# Side-chain replacements in a minibinder against a Methylobacterium Omp19 domain protein

The target was an alkaline proteinase inhibitor/outer membrane lipoprotein Omp19 domain-containing protein from Methylobacterium, or possibly one domain of it.

Target sequence: MTARLLVALAVLTLAAASPRAAGADPARPRTDAEALGTWTLALDGSYRRCVVTLTSEAASGGHALRFPAGCRRALPILNGLSAWRLEDGALRFLDPEAKPVLDFALAETPGALKAAGSGETYALAPEGPRAAPPLPPVTPVALPQSAPAAKPPPDLWPTPPAAPEGVAGVYALDRYAETETCRLALDPGALRVLEGCRDLGLTVFDPVSWRYESGRLTLIARRGHVVTLLPVGEGRWRREPQVGMAFVLRRVAP

Starting binder sequence: MKYEVLEAIIKKLLPKVKTYEELEDFLNQLYETNETYPEITDKETKKLEKDIIEYYEEEKRKQ

Predicted structure:
């Protein structure tokens, strides 16, 4: 049995852990604060999906729904969506006139939420590792000062490595539709993008070095741009802030 | 980032795009890149999208 088979068994284990308890189902938020963050919107019966972000920023009829422009090609229904609202036991995605377009009823059985739209069925679920407590209030949207964000619970963070030597290794880059679009080697003092990378966004970013300080991993591009990642458990690091396409580094070798 | 640099990167990577799902991810990354590098105009981004789709469809016809 190879390490890949062990990873496949771990994936099956994660699937079996879907519902935990009725009162603690992260797919069924009871408040706006519980709904904030990243979600996977998928077209049933296909590979088409998009990671959307439910933000706290005000928008017509609710709060801003954000997603990369390319998601509109994957899920054309997104062309008409701008906002979300939690109302009457449903998580609703709205058009610019505040009309509901996708209506995800929260009273359904455990599992992904479902909604019908444009003759098709959509599934909505928190983007993993969303089942863990969210990172400290890292949504960059400052709610108007009239609704300050709640403080995160204690112990929200996975235990990060104490020193950069614990971070070094080989990483896979995972996106929302595909896993392992590139591999990166984080060596002491250097970052190398390994052969076979097909990720356009990473290649344009062109990372050449990295640093690790205070539990934060920073990738540094040749042109000086940075991507900051926070640990989210199980050897994974997630881009902060959580906007746009998924950017998750998953350690695959020391 | 200049348009010519982005175009060159796309030309290097595009032959690695083999499936419809890979094409969709590639196009999604193009639009996220446009949000990161405002030097690339919306018109230029739409041209790149068209060229990418035409390349992919041409390669599929050869099979």
């Amino acid at each position: 049995m190879t390490a890949r088979l062990l990873v496949a068994l771990a994936v099956l284990t994660l699937a079996a852990a879907s519902p935990r308890a009725a009162g603690a189902d992260p797919a069924r938020p009871r408040t706006d604060a519980e709904a904030l963050g990243t979600w996977t919107l998928a077209l049933d019966g296909s590979y088409r999906r998009c990671v959307v972000t439910l933000t706290s920023e005000a928008a017509s009829g609710g709060h801003a729904l954000r997603f990369p422009a390319g998601c509109r090609r994957a899920l054309p229904i997104l062309n008409g969506l701008s906002a979300w609202r939690l109302e009457d036991g449903a998580l609703r995605f709205l058009d610019p006139e505040a009309k509901p377009v996708l209506d995800f009823a929260l009273a359904e059985t455990p599992g992904a939420l479902k909604a019908a739209g444009s003759g098709e069925t959509y599934a909505l679920a928190p983007e993993g590792p969303r089942a863990a407590p969210p990172l400290p209030p890292v949504t960059p949207v400052a709610l108007p000062q009239s609704a300050p964000a709640a403080k995160p619970p204690p112990d929200l963070w996975p235990t990060p490595p104490a020193a950069p030597e614990g971070v070094a290794g080989v990483y896979a880059l995972d996106r929302y539709a595909e896993t392992e679009t590139c591999r990166l080697a984080l060596d002491p003092g250097a970052l190398r993008v390994l052969e076979g990378c097909r990720d356009l966004g990473l290649t344009v970013f062109d990372p050449v070095s990295w640093r690790y300080e205070s539990g934060r991993l920073t990738l540094i591009a040749r042109r000086g741009h940075v991507v900051t990642l926070l640990p989210v458990g199980e050897g994974r690091w997630r881009r902060e802030p959580q906007v746009g396409m998924a950017f998750v580094l998953r350690r695959v070798a020391p | 980032m200049k348009y010519e640099v982005l175009e060159a990167i796309i030309k290097k990577l595009l032959p690695k795009v083999k499936t419809y799902e890979e094409l969709e991810d590639f196009l999604n990354q193009l639009y996220e890149t446009n949000e990161t590098y405002p030097e690339i105009t919306d018109k230029e981004t739409k041209k790149l999208e068209k060229d990418i789709i035409e390349y992919y469809e041409e390669e599929k016809r050869k099979q």

The 63-residue binder had three helices. Its I9, I10, L13, F26, T33 and Y37 covered a largely nonpolar patch formed by target L200, T203 and V204, while its Q29 hydrogen-bonded to the target backbone at L200 and G201. The surrounding target surface included E178, R198 and M245.

All structures and outcomes described here were predicted by computation, and none was measured in an experiment. Each mutant was made from, and compared with, the best design up to that point, called the current lead.

## M1I, V5S and E49N

The mutant combining M1I, V5S and E49N was far inferior to the starting design by the score. Binder M1 had touched target V204, while V5 in helix 1 and E49 in helix 3 had no stable partners. The mutant could not be placed reliably on the target, and the earlier contacts did not explain so large a decline.

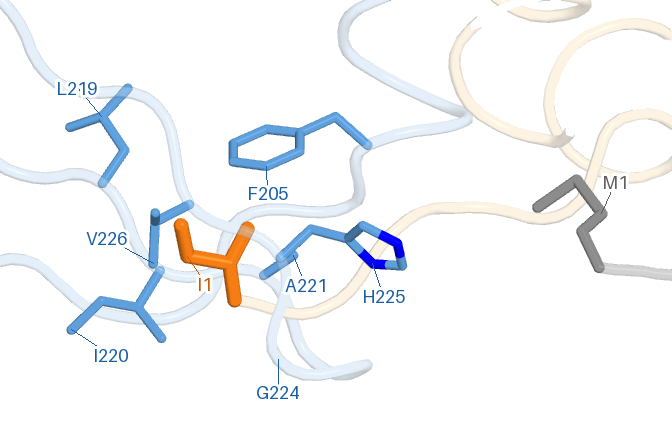
M1I overlaid on the earlier pose near target F205 and H225, with the old side chain gray, the new one orange and target residues blue. These views use one predicted model apiece and draw its polar contacts as dashes; the text goes by what most predictions agree on, which may be fewer bonds.

## E22R

E22R, in helix 2, was far superior by the score and became the current lead. The binder's glutamate had lain against target E178, putting negative charges together. Arginine instead formed a salt bridge with target E127 and rested against A177. Nearby, binder T19 and Y20 gained hydrogen bonds to target R198, although K16 and E32 lost polar contacts. Exchanging repulsion for attraction probably accounted for the gain.

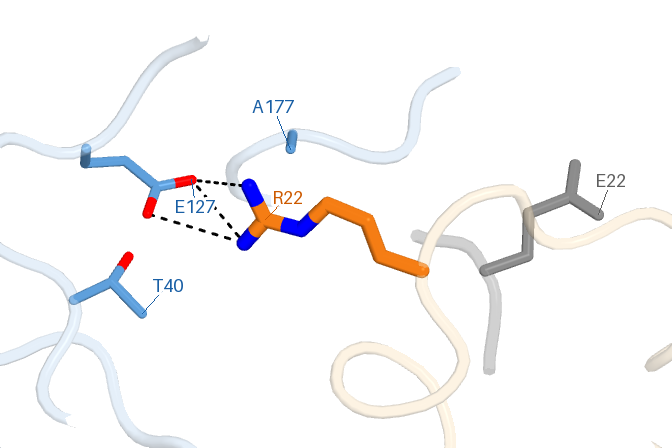
E22R with target E127 and A177, the old binder overlaid on the new pose.

## D25N

By the score, D25N in helix 2 was inferior to the current lead. Asparagine removed another negative charge beside target E178 and still hydrogen-bonded to that residue. However, binder T19 and Y20 lost their hydrogen bonds to target R198. In this background, the rearrangement may have outweighed the relief of repulsion.

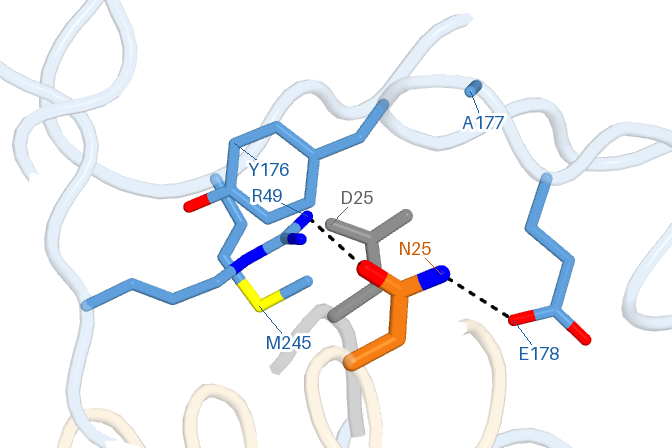
D25N beside target A177, E178 and M245.

## E32Y

The helix 2 replacement E32Y proved far inferior by the score. The binder's glutamate had hydrogen-bonded to the backbone of target G70 and lain against G244. With tyrosine, no dependable complex emerged. A rigid aromatic ring may have fitted poorly so close to the target backbone.

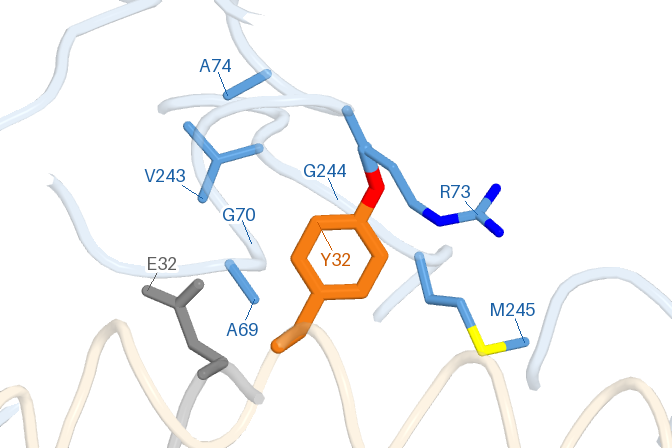
E32Y among target G70, G244 and M245.

## D42E and K46D

Together, D42E and K46D in helix 3 were superior by the score, and both were carried forward. Binder E42 preserved the salt bridge to target R73 and added packing against it. Position 46, previously without a lasting partner, now formed a salt bridge with target R48. An acid plausibly suited this arginine-rich surface better than lysine, but neither replacement was tested alone.

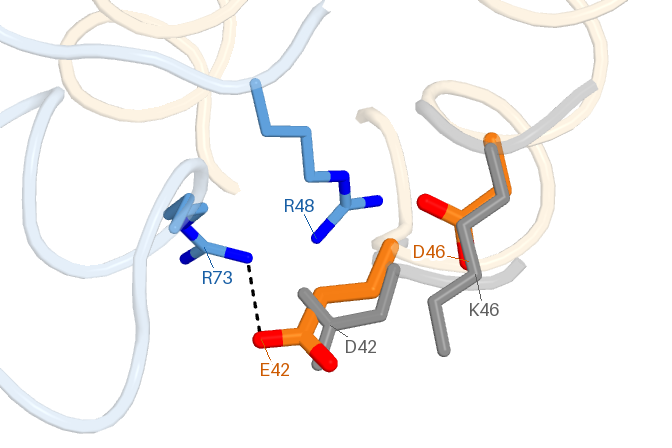
D42E and K46D with target R48 and R73.

## V5Y and Y20K

Pairing V5Y with Y20K gave a mutant that was inferior by the score. Binder Y5 only grazed target T203 and R223. In helix 2, Y20 had contacted target E178 and R198 and hydrogen-bonded to the latter's backbone, whereas lysine lay against target Y47. The new contacts may not have compensated for the old ones.

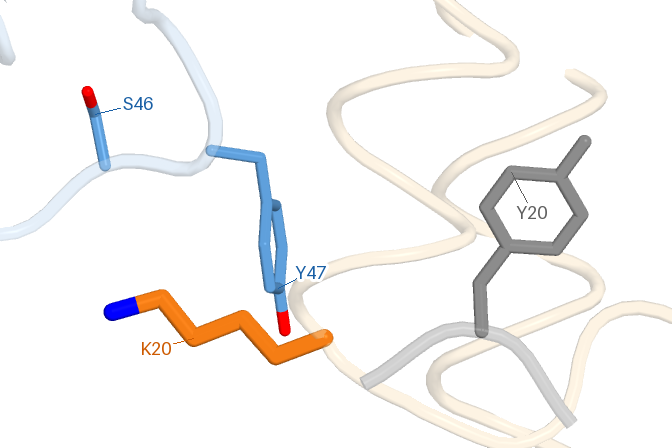
Y20K near target S46 and Y47, the old binder overlaid on the new pose.

## M1H and Y20F

M1H with Y20F was far inferior by the score. Histidine lost the binder's N-terminal contact with target V204, phenylalanine kept none of tyrosine's contacts with target E178 and R198, and the binder shifted. Either the loss of methionine's flexible nonpolar chain or the removal of the hydroxyl could have contributed.

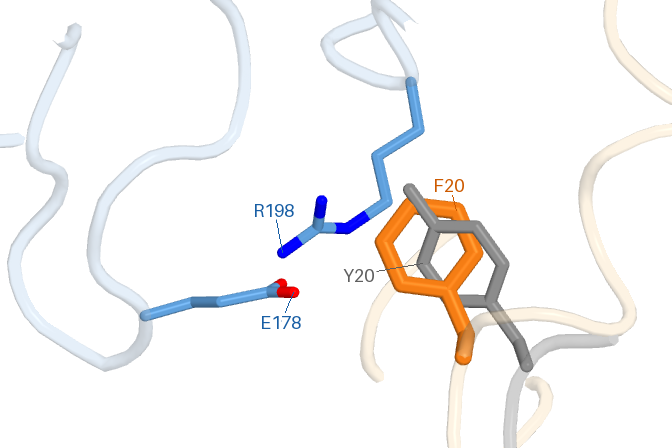
Y20F with target E178 and R198, the old binder overlaid on the new pose.

## I9W, Y31T and Y37F

The combination of I9W, Y31T and Y37F was far inferior to the current lead by the score. Binder I9 had met target T203, Y31 had covered target G70 and A74, and the loop residue Y37 had leaned on target V204. The mutant's placement was uncertain. Crowding at position 9 and lost packing at 31 were plausible causes, though the effects could not be separated.

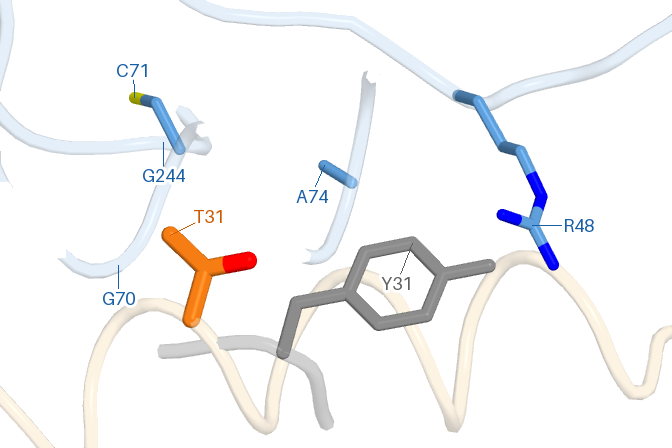
Y31T near target G70, C71 and A74.

## I9V and E49G

By the score, the mutant carrying I9V and E49G was far inferior. In the current lead, binder I9 touched target T203 and binder E49 formed a salt bridge with target R48. Valine shortened the first side chain, while glycine removed the second and may have destabilized helix 3. No reliable bound arrangement was predicted.

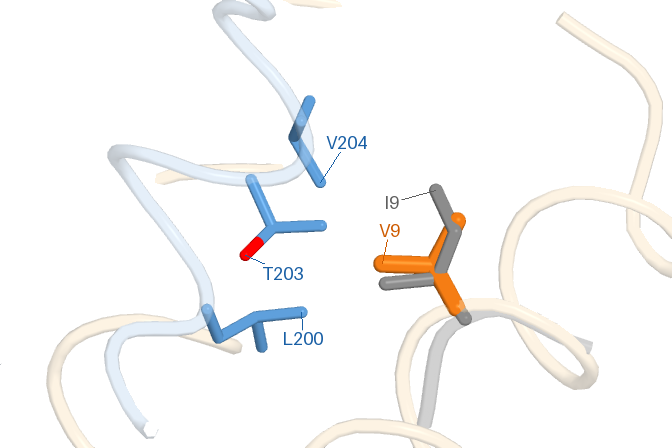
I9V overlaid on the earlier pose beside target L200, T203 and V204.

## R22F, E42W and Y56F

Introducing R22F, E42W and Y56F left the design inferior by the score. Binder F22 lay against target E178, T181 and R198, and W42 stayed against target R73, but the salt bridges from these positions to E127 and R73 were gone. Binder F56 lost a marginal contact with target Y47. Aromatic packing seemed a poor substitute for charge pairing.

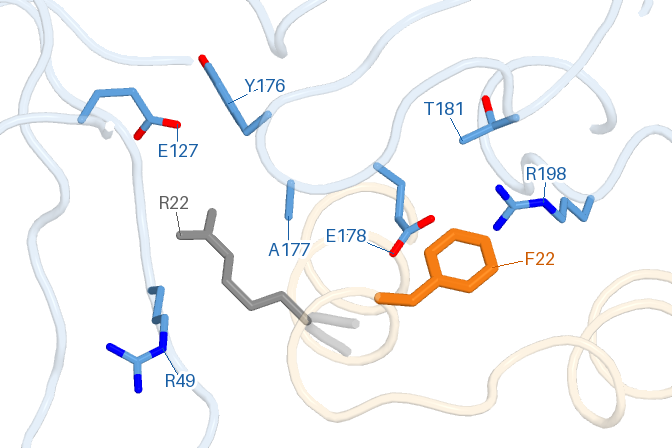
R22F among target E127, E178, T181 and R198.

## E49W and Y56M

The helix 3 replacements E49W and Y56M were far inferior by the score. Binder W49 exchanged the salt bridge to target R48 for packing against R73 and A74, while binder M56 met target Y47 more fully than tyrosine had. The binder also moved, suggesting that these contacts came at a cost to the overall fit.

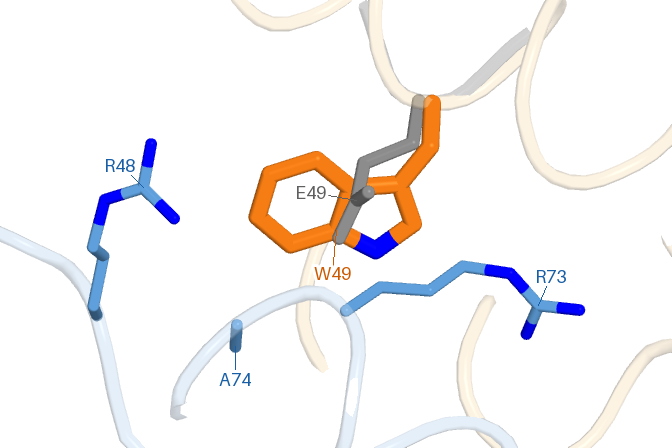
E49W with target R48, R73 and A74, the old binder overlaid on the new pose.

## L27H and E57Y

L27H combined with E57Y was far inferior by the score. Binder L27 in helix 2 and E57 in helix 3 had both touched target Y47, with E57 supplying a hydrogen bond. The mutant found no convincing position, perhaps because a more polar residue at 27 and a bulkier one at 57 disturbed the fit around that ring.

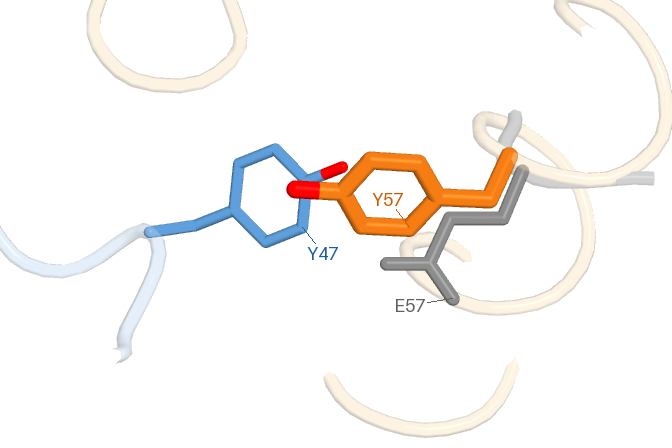
E57Y overlaid on the earlier pose beside target Y47.

## R22I and E57W

With R22I and E57W, the design was far inferior by the score. Binder I22 touched target E178 but could not reproduce the salt bridge to E127. Binder W57 lost both the packing and the hydrogen bond with target Y47. New contacts from binder E35 and Y37 apparently did not offset these losses.

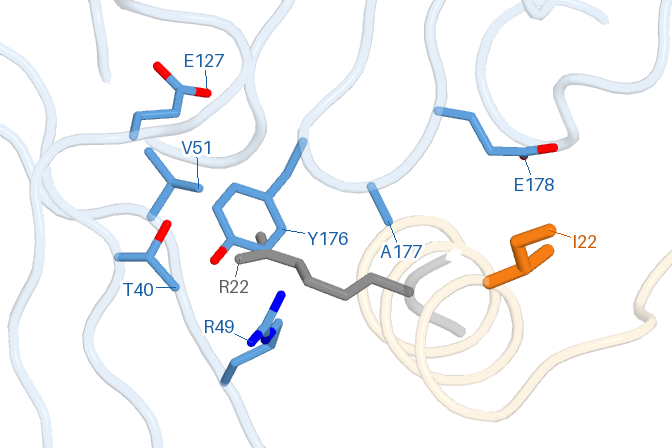
R22I near target E127, A177 and E178.

## K16R, R22Q and L27Y

The mutant bearing K16R, R22Q and L27Y was far inferior by the score. In helix 1, binder R16 retained contact with target G196 and R198 and added a hydrogen bond to the C197 backbone. Binder Y27 reached target R48 as well as Y47. Neutral Q22 lay against target E178 and R198 without a salt bridge, which may have mattered more than the added contacts.

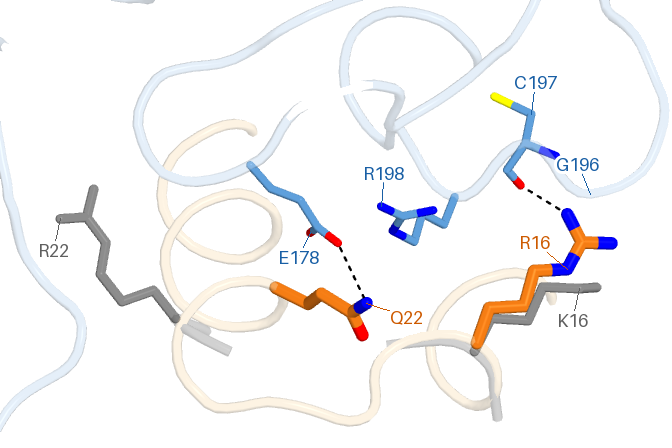
R22Q and K16R with target E178, G196, C197 and R198, the old binder overlaid on the new pose.

## E21Q

E21Q alone was far inferior by the score. This helix 2 residue had hydrogen-bonded to target E178 through its own backbone, whereas glutamine merely brushed target A177. Neighbouring contacts rearranged, with binder R22 gaining a salt bridge to target E178 and T19 losing its bond to target R198. The contacts did not clearly explain the size of the decline.

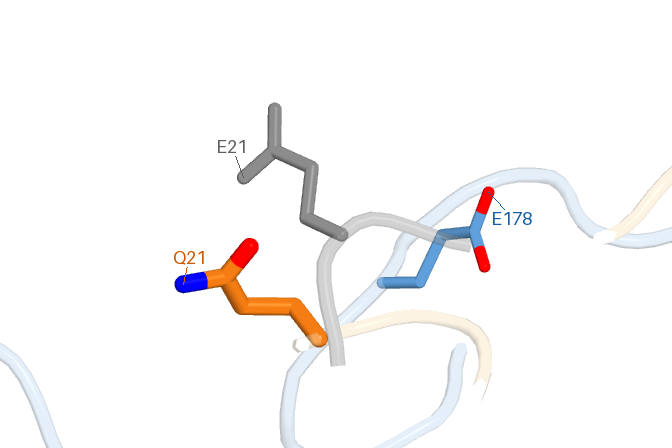
E21Q beside target E178.

## V5E, D25N and E42D

V5E, D25N and E42D together were superior by the score, and this mutant became the current lead. Binder E5 formed a salt bridge with target R223, where valine had had no regular partner. Binder N25 hydrogen-bonded to target E178 without aspartate's repulsion and touched target M245. Binder D42 stayed against target R73, while D46 now supplied the salt bridge to it.

D25N had been inferior alone in an earlier background, so either its effect depended on context or its companions outweighed it. Binder T19 also lost its hydrogen bond to target R198, as in several inferior mutants, showing that this loss need not decide an outcome.

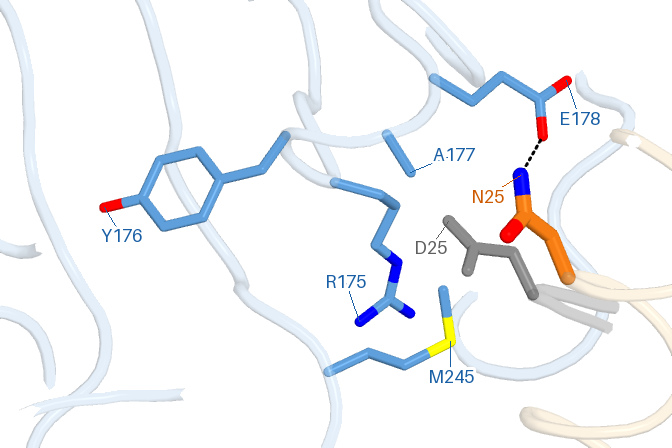
D25N among target R175, A177, E178 and M245.

## The design with V5E, E22R, D25N and K46D

This last mutant was the best overall, far superior to the start by the score, and its interface was predicted with confidence. It retained V5E, E22R, D25N and K46D, with position 42 returned to aspartate.

Final binder sequence: MKYEELEAIIKKLLPKVKTYERLENFLNQLYETNETYPEITDKETDKLEKDIIEYYEEEKRKQ

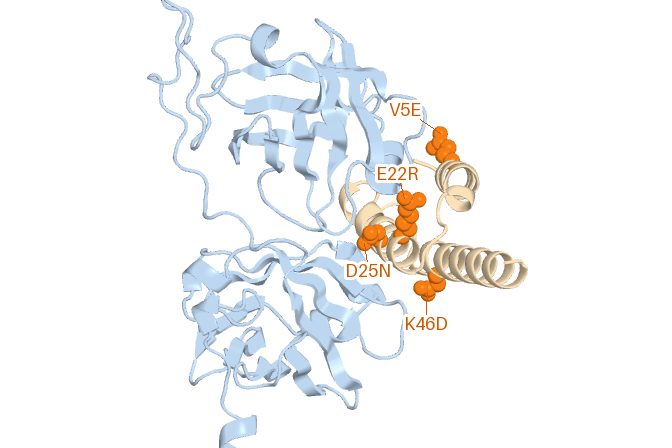
The final complex, with the target pale blue, the binder pale orange and side chains differing from the start as orange spheres.

## What this target wants from a binder

The predictions favored a nonpolar center, with binder M1, I9, I10, L13, F26, T33 and Y37 covering target L200, T203 and V204. Binder Q29 and E32 added hydrogen bonds to the target backbone. Target Y47 was surrounded by binder Y20, L23, L27 and I53 and hydrogen-bonded to E57. Many of these positions were never varied, so their roles rested on modelled contacts alone.

Around that center, the predictions favored complementary charges. The clearest case was arginine at binder position 22, near target E127 and E178. Acids at binder positions 5, 24, 46 and 49 paired with target R223, R49, R73 and R48, respectively. Glutamate was preferred to glutamine at binder position 21, while asparagine at 25 was favored only in combination.

The predictions disfavored tyrosine at binder position 32 and every mutant that removed the charge of R22, E49 or E57, although those mutants all carried other replacements. No mutant that introduced a new aromatic side chain was superior by the score, so matching the target's charges while preserving the existing packing appeared the better route to predicted binding.